# A nanobody against the helix and strand edge of a glutaredoxin

The surface covered by this nanobody lay on a glutaredoxin from Bacillaceae and took in one face of a helix, the loop after it and the edge of a neighbouring strand. It was largely polar, with amide and acidic side chains around a few hydrophobic ones. All structures and binding effects described here were predicted by computation, and none was measured.

Target sequence: MRQNEVLVYTSDNCEQSQNVMQLLNQWDVPFQEKNISKHPPYLKELQADKVYATPVTYVRDERILGYQKGKLERLIGRS

Starting nanobody: EVQLVESGGGVVQPGGSLRLSCVASRIDFEEYNMAWYRQTPGNQRDWLATITSSGNTLYADSVKGRFTVSRDNAKNTVYLQMNSLRPEDTALYYCRDKTEGYWGQGTLVTVSS

This is the structural model for those sequences.
Amino acid sequence: MRQNEVLVYTSDNCEQSQNVMQLLNQWDVPFQEKNISKHPPYLKELQADKVYATPVTYVRDERILGYQKGKLERLIGRS
Amino acid sequence: EVQLVESGGGVVQPGGSLRLSCVASRIDFEEYNMAWYRQTPGNQRDWLATITSSGNTLYADSVKGRFTVSRDNAKNTVYLQMNSLRPEDTALYYCRDKTEGYWGQGTLVTVSS
């Protein structure tokens, strides 16, 4: 199965969701997308984790709320 | 086991158009993010476009407005429509499974008069 995967919860028409995914693609980082607009049960997963907004990025044991380029770079960035 | 096969490359004049195809041999294709890259000799592969499992599209600035990525899940296929082609678009074009990281073998596009 996937190891060291990056998981991003996203929503439609969300600039910050687009910005996160844009960076991951530019960094050549594989990721899974869970779009809450297209699959409402994904929103319930977030709410159970007390997250009420997208995007949120999960990598290893970290959770990154919103578009936080510096934090994404430190935890995910390619180099 | 998993194979990605690109096709549709060829020689085209500046200003022309081509449509590339990538067929994936995987039964759960609709759950995968798929992407296109290109490579010129001596350089690393450059990301061009991604279409996510949810249908969202993302583009590198260098191709935004000229290239369009799409997918047909019933055919396990991702497409790259390339318009307004320029000589600098000459490259080997790869599709990639962005969820697991697999690469195709590439299809050559040459833009020259």

Residues were numbered sequentially along each chain, without an antibody numbering scheme. Every mutation was in the binder, and each variant was built on and compared with the best design so far, called the reference.

## The CDR2 and CDR3 loops

The first variant was Asn56→Gln + Thr57→Leu + Glu100→Asp. On the target, Glu33 had taken a hydrogen bond from the binder's Asn56, Gln18 had been grazed by Thr57, and Arg2 had formed a salt bridge with Glu100. Predicted binding was stronger, and this variant became the reference.

Gln56 bonded to both target Glu33 and Gln18, while Leu57 stayed marginal and Asp100 lost the salt bridge. Binder Ser53 and the Ser54 backbone gained bonds to target Glu33, and binder Asn33 settled against target Phe31. Glutamine's longer reach may have helped it span helix and strand, but no mutation was tested alone.

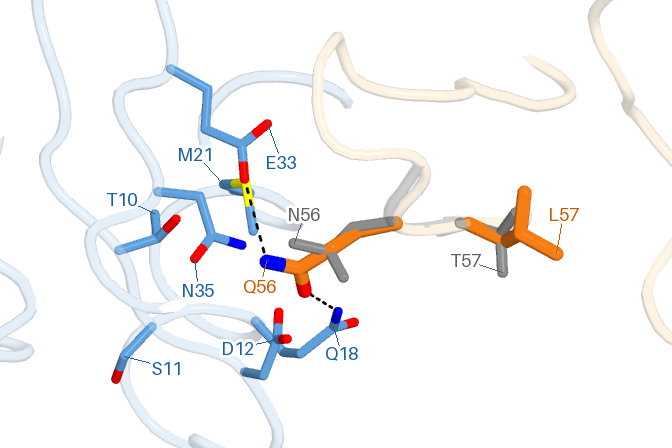
Asn56→Gln + Thr57→Leu near target Gln18, Met21 and Glu33, with old side chains gray, new ones orange and target residues blue. Each close-up shows one of several predicted models, with close polar atoms joined by dashes; the text goes by what most predictions agree on, which may be fewer bonds.

## CDR2 along the helix and strand

Leu58→Trp replaced a side chain that had rested on target Gln18 and Met21. It was predicted to be severely damaging. No reliable binding pose emerged, possibly because the indole was too large for the space against the helix.

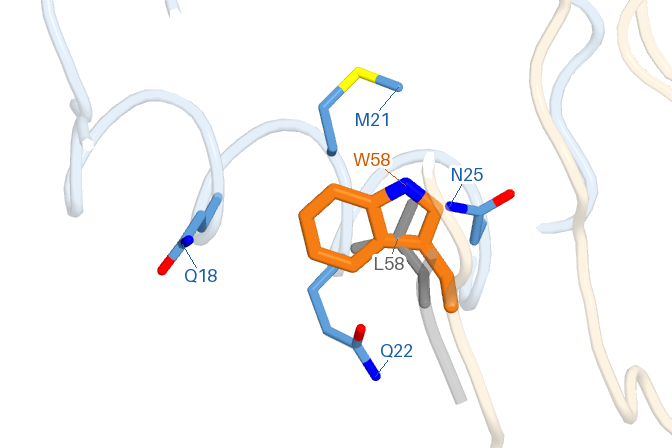
Leu58→Trp beside target Gln18, Met21, Gln22 and Asn25.

Leu58→Arg + Arg96→Lys + Thr99→Gly changed the same leucine, an arginine bonded to the backbone of target Asp28, and a threonine lying against target Gln32. The variant came out far behind in the prediction and could not be placed with confidence. A charge beside the target's methionine may have been costly, though either CDR3 mutation could have contributed.

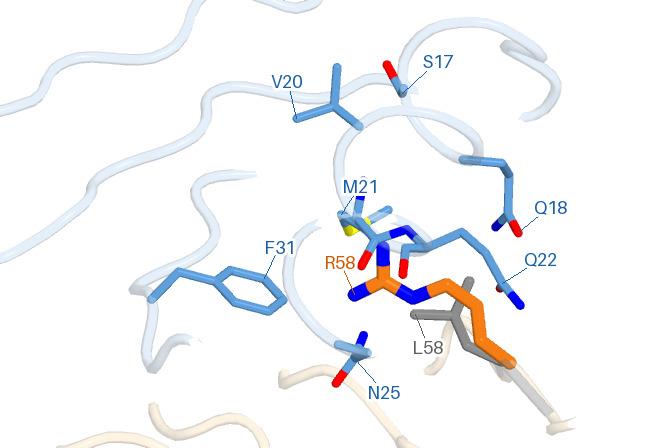
Leu58→Arg, laid onto the earlier design's pose, near target Gln18, Met21 and Gln22.

In Leu57→Val + Leu58→Gly + Tyr59→Asn, the original residues had all faced the target helix, respectively brushing Gln18, covering Gln18 and Met21, and bonding through the backbone to Gln22. The combination was expected to hurt. All three replacements made only glancing contact. Glycine has no side chain to cover the methionine, so lost packing was a plausible cause, alongside the lost backbone bond.

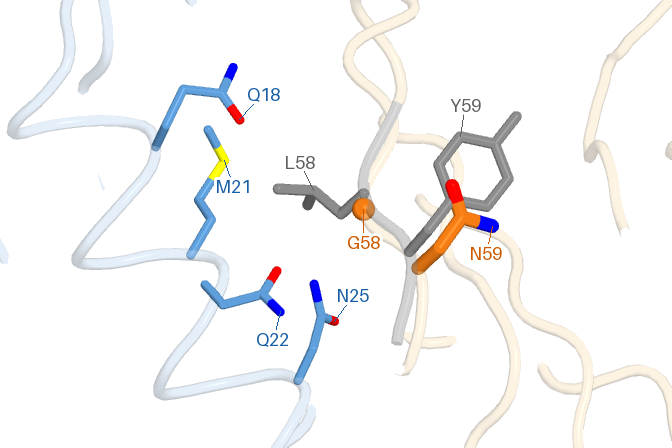
Leu58→Gly + Tyr59→Asn with target Gln18, Met21, Gln22 and Asn25.

Next came Ser54→Arg + Tyr59→Trp + Thr99→Gly. Ser54 had hydrogen-bonded to target Glu33 and Asn35, the Tyr59 backbone had bonded to target Gln22, and Thr99 had leaned on target Gln32. Predicted binding was weaker, and the pose was uncertain. Arginine probably could not reproduce serine's short-range bonds, but its effect was not separable from the others.

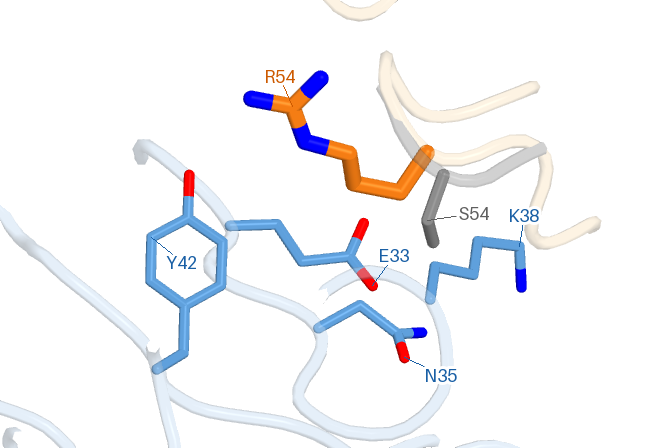
Ser54→Arg near target Glu33, Asn35, Lys38 and Tyr42.

## The rim near target Pro30 and Tyr42

Asp100→Val altered a residue that had only skimmed target Arg2 and Pro30. It was predicted to be advantageous and joined the reference. Valine made just a faint contact with target Pro30, so the contacts did not explain the gain.

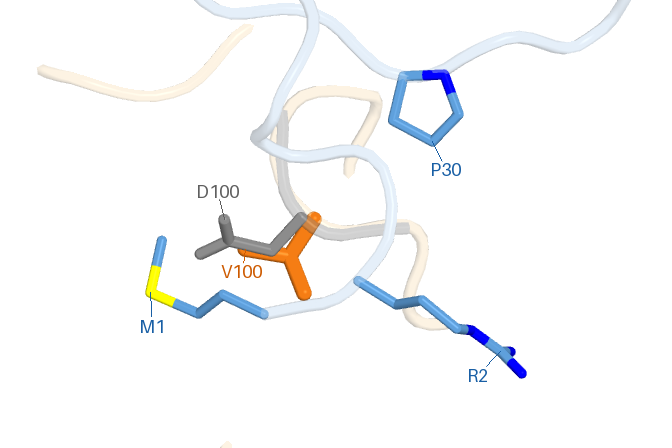
Asp100→Val beside target Met1, Arg2 and Pro30.

Glu31→Ala shortened a CDR1 side chain that had lightly touched target Tyr42. The mutation was predicted to be tolerated, with no clear gain, and was not kept. Alanine had no stable contact, suggesting that the glutamate had contributed little.

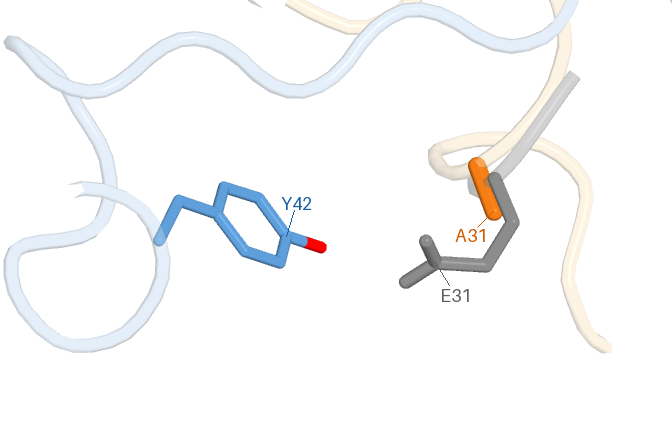
Glu31→Ala near target Tyr42.

## Around target Asn25, Asp28 and Phe31

Thr50→Asn + Leu57→Ala + Arg96→Gly replaced a threonine bonded to and pressed against target Asn25, a leucine grazing target Gln18, and the arginine bonded to the target Asp28 backbone. It was predicted to weaken binding greatly.

Asn50 preserved the threonine's contacts, but Ala57 and Gly96 had no lasting ones. Binder Lys98 gained a salt bridge to target Asp28 and lost its backbone bond to target Phe31, and binder Asn33 no longer packed there. Removing the arginine may have let CDR3 shift off the strand edge, although that mutation was not isolated.

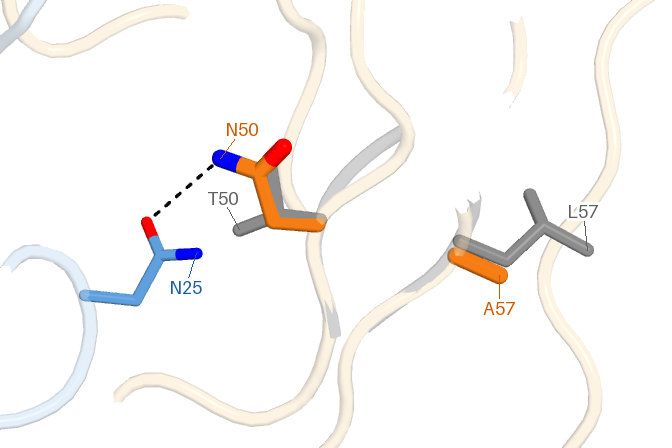
Thr50→Asn + Leu57→Ala with target Asn25.

Asn33→Gln + Tyr59→Asn + Val100→Leu involved all three CDRs. Binder Asn33 had lain against target Phe31 and bonded to its backbone, Tyr59 had bonded to target Gln22, and Val100 had brushed target Pro30. Predicted binding was much weaker.

Gln33 and Asn59 retained their predecessors' contacts, while Leu100 had no steady partner. Binder Gln56 lost a bond it had been making to target Thr10, and binder Arg96 and Lys98 gained salt bridges to target Asp28. These modest changes did not readily account for so large a drop.

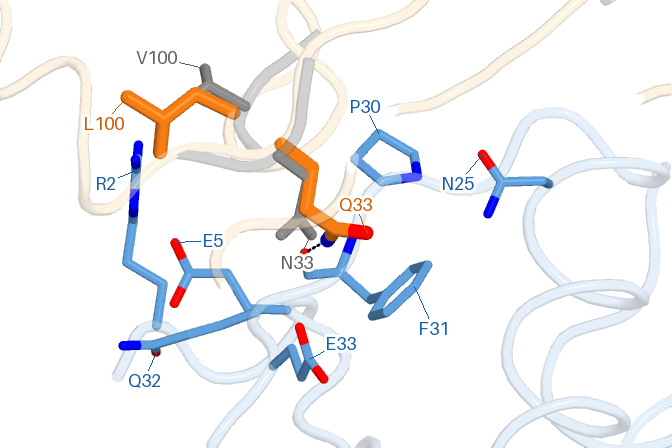
Asn33→Gln + Val100→Leu near target Arg2, Pro30, Phe31 and Gln32.

## The outer edges of CDR3 and CDR1

Val100→Thr put a hydroxyl in place of a methyl on the residue skirting target Pro30. This variant came out behind in the prediction. Threonine made no persistent contact, and the interface offered no clear reason for the preference between two such similar shapes.

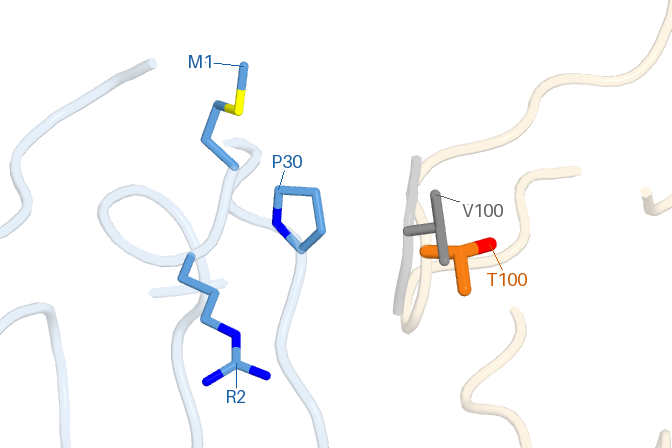
Val100→Thr beside target Met1, Arg2 and Pro30.

Glu31→Gly removed the side chain that had grazed target Tyr42. Predicted binding was essentially unchanged, and the reference kept its glutamate. Like alanine, glycine had no stable contact, again suggesting a peripheral position.

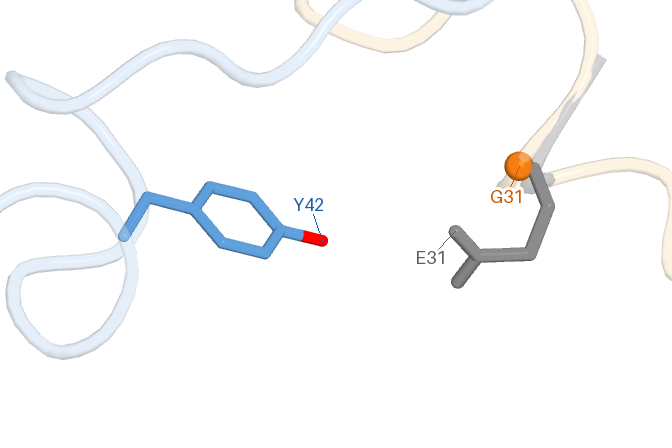
Glu31→Gly near target Tyr42.

## The CDR2 turn at target Glu33 and Asn35

Ser54→Thr + Tyr59→Phe + Val100→Ala changed the serine bonded to target Glu33 and Asn35, along with the residues next to target Gln22 and Pro30. The set was expected to hurt badly, and it yielded no dependable pose. Threonine's extra methyl may have crowded the turn, though the other mutations could share responsibility.

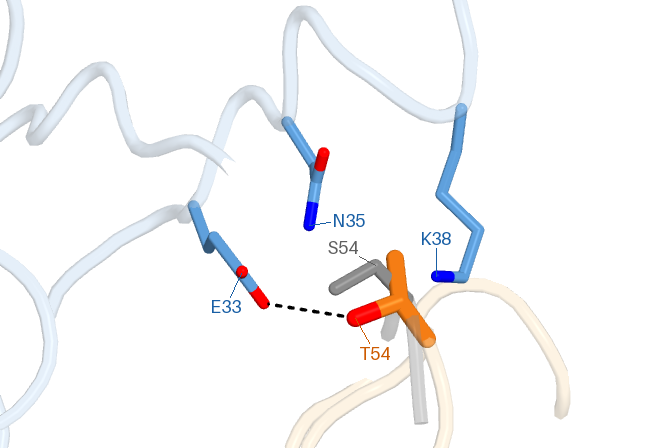
Ser54→Thr with target Glu33, Asn35 and Lys38.

Ser54→Val changed only that serine, which had engaged target Glu33 through both backbone and side chain and had also nestled against target Asn35. This alone was predicted to be highly damaging. The complex could not be modelled confidently. Valine lacks the hydroxyl and adds a branch, and a need for a small hydrogen-bonding residue would fit the arginine and threonine variants too.

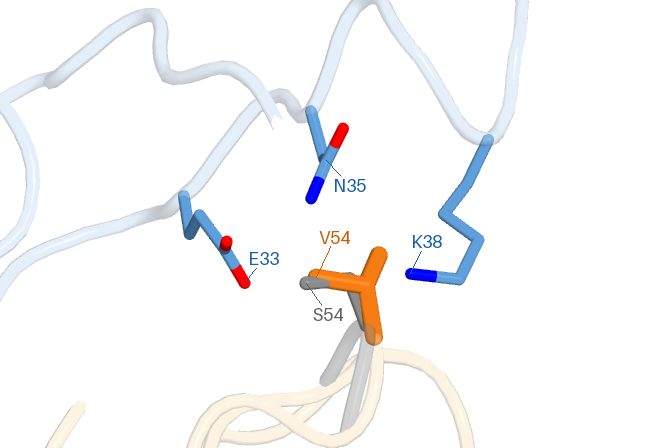
Ser54→Val, laid onto the earlier design's pose, near target Glu33, Asn35 and Lys38.

## Between the helix and the strand edge

Lys98→Arg exchanged a residue that had lain against target Asn25 and paired backbone to backbone with target Phe31. It was predicted to weaken binding. Arg98 instead formed a salt bridge with target Asp28 and bonded to the target Val29 backbone, while binder Arg96 also paired with that aspartate. The new charge pairs apparently did not repay the lost helix and strand contacts.

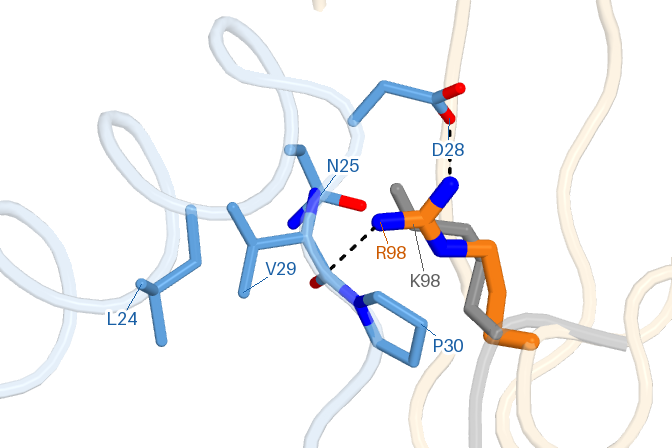
Lys98→Arg among target Asn25, Asp28, Val29 and Pro30.

Gln56→Tyr replaced an amide that had bonded to target Thr10, Gln18 and Glu33 and rested on target Met21. The variant came out about level in the prediction and was not adopted. Tyrosine bonded to the backbones of target Ser11 and Cys14 and covered target Gln18 and Met21, while binder Thr52 lost its packing against target Glu33. One set of contacts seemed to substitute for the other.

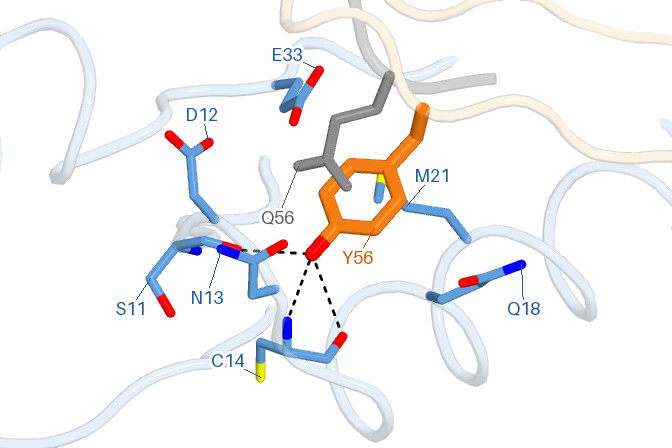
Gln56→Tyr near target Ser11, Cys14, Gln18, Met21 and Glu33.

Ser53→Pro + Ser54→Val + Leu58→Phe altered two serines bonded to target Glu33 and the leucine seated on target Gln18, Met21 and Gln22. Predicted binding was far weaker, with no trustworthy pose. Val54 had produced a similar result alone, so the effects of proline and phenylalanine remained unknown.

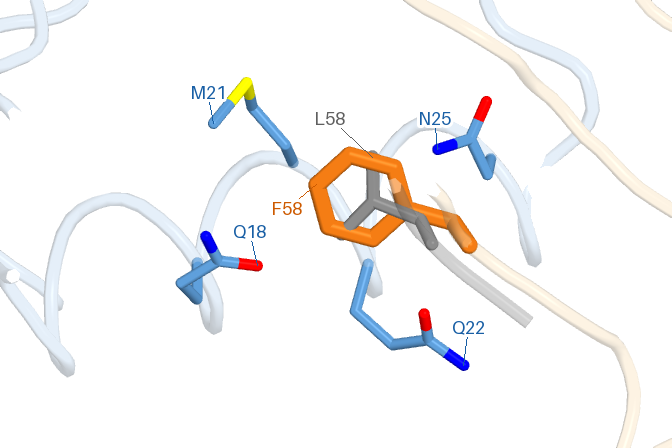
Leu58→Phe beside target Gln18, Met21, Gln22 and Asn25.

Asn33→Ser shortened the binder residue that had packed against target Phe31 and bonded to its backbone. The mutation was predicted to be damaging. Serine made no steady contact, probably because it could not reach the strand, although binder Arg96 and Lys98 again gained salt bridges to target Asp28.

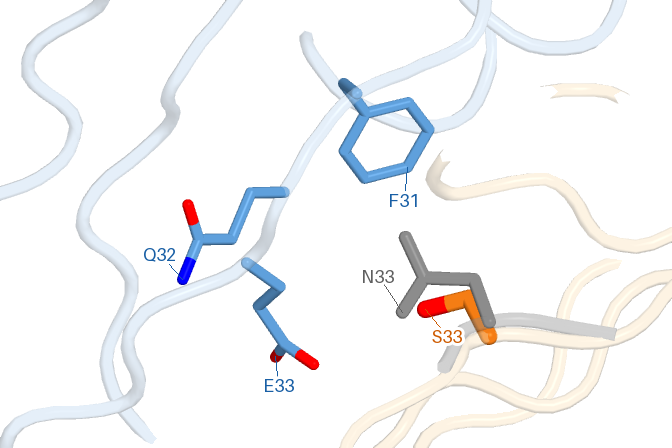
Asn33→Ser with target Phe31, Gln32 and Glu33.

Lys98→Gln placed a neutral amide where lysine had touched target Asn25 and shared a backbone bond with target Phe31. It was predicted to strengthen binding greatly and became the reference.

Gln98 kept the backbone bond and hydrogen-bonded to target Asn25. Binder Thr99 gained a bond to the target Phe31 backbone and packed against target Phe31 and Gln32. An amide can both donate and accept hydrogen bonds, which suits an asparagine partner. Without a charge drawing it toward target Asp28, CDR3 may also have lain better along the strand, consistent with the arginine result.

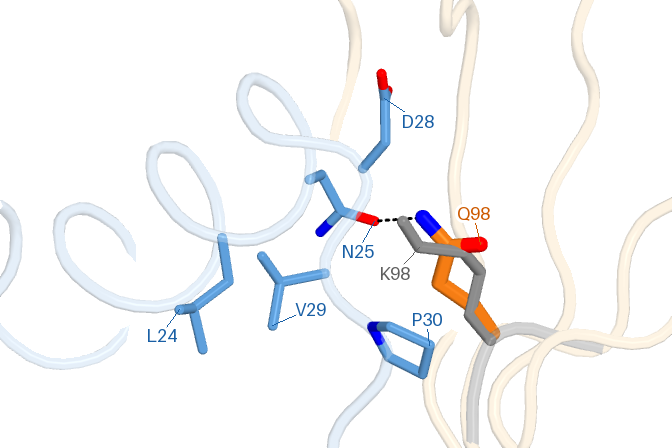
Lys98→Gln among target Asn25, Asp28, Val29 and Pro30.

## The whole interface

The best design carried Asn56→Gln + Thr57→Leu + Lys98→Gln + Glu100→Val. Its predicted binding was far stronger than that of the starting nanobody, and its interface was modelled with confidence.

Final nanobody: EVQLVESGGGVVQPGGSLRLSCVASRIDFEEYNMAWYRQTPGNQRDWLATITSSGQLLYADSVKGRFTVSRDNAKNTVYLQMNSLRPEDTALYYCRDQTVGYWGQGTLVTVSS

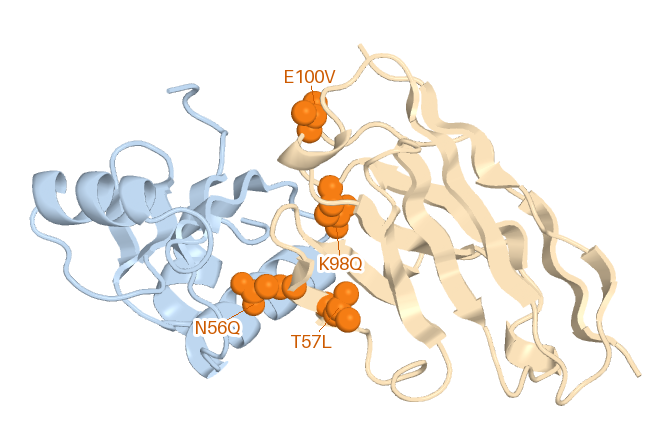
The final complex, with the target pale blue, the binder pale orange and side chains that differ from the start as orange spheres.

Along the target's strand edge, the predictions favored neutral hydrogen-bonding residues of suitable length. Binder Asn33, Gln98 and Thr99 held the backbone of target Phe31, while the small hydroxyl residues Thr52, Ser53 and Ser54 surrounded target Glu33. On the helix they favored a medium-sized hydrophobic residue, binder Leu58, against target Met21, with either glutamine or tyrosine at binder position 56. Binder Trp47 and Thr50 met target Asn25, the Tyr59 backbone met target Gln22, and Tyr37 and Arg96 held target Asp28, though none of these was tested alone. At the rim, binder position 31 tolerated small residues, and position 100 favored valine over aspartate or threonine for unclear reasons.

The predictions argued against larger or branched residues at binder position 54, against replacing Leu58, most clearly with tryptophan, and against shortening Asn33. They also favored an amide over a positive charge at position 98. Extra salt bridges to target Asp28 were a poor guide to improvement, since every variant that gained one came out behind in the prediction.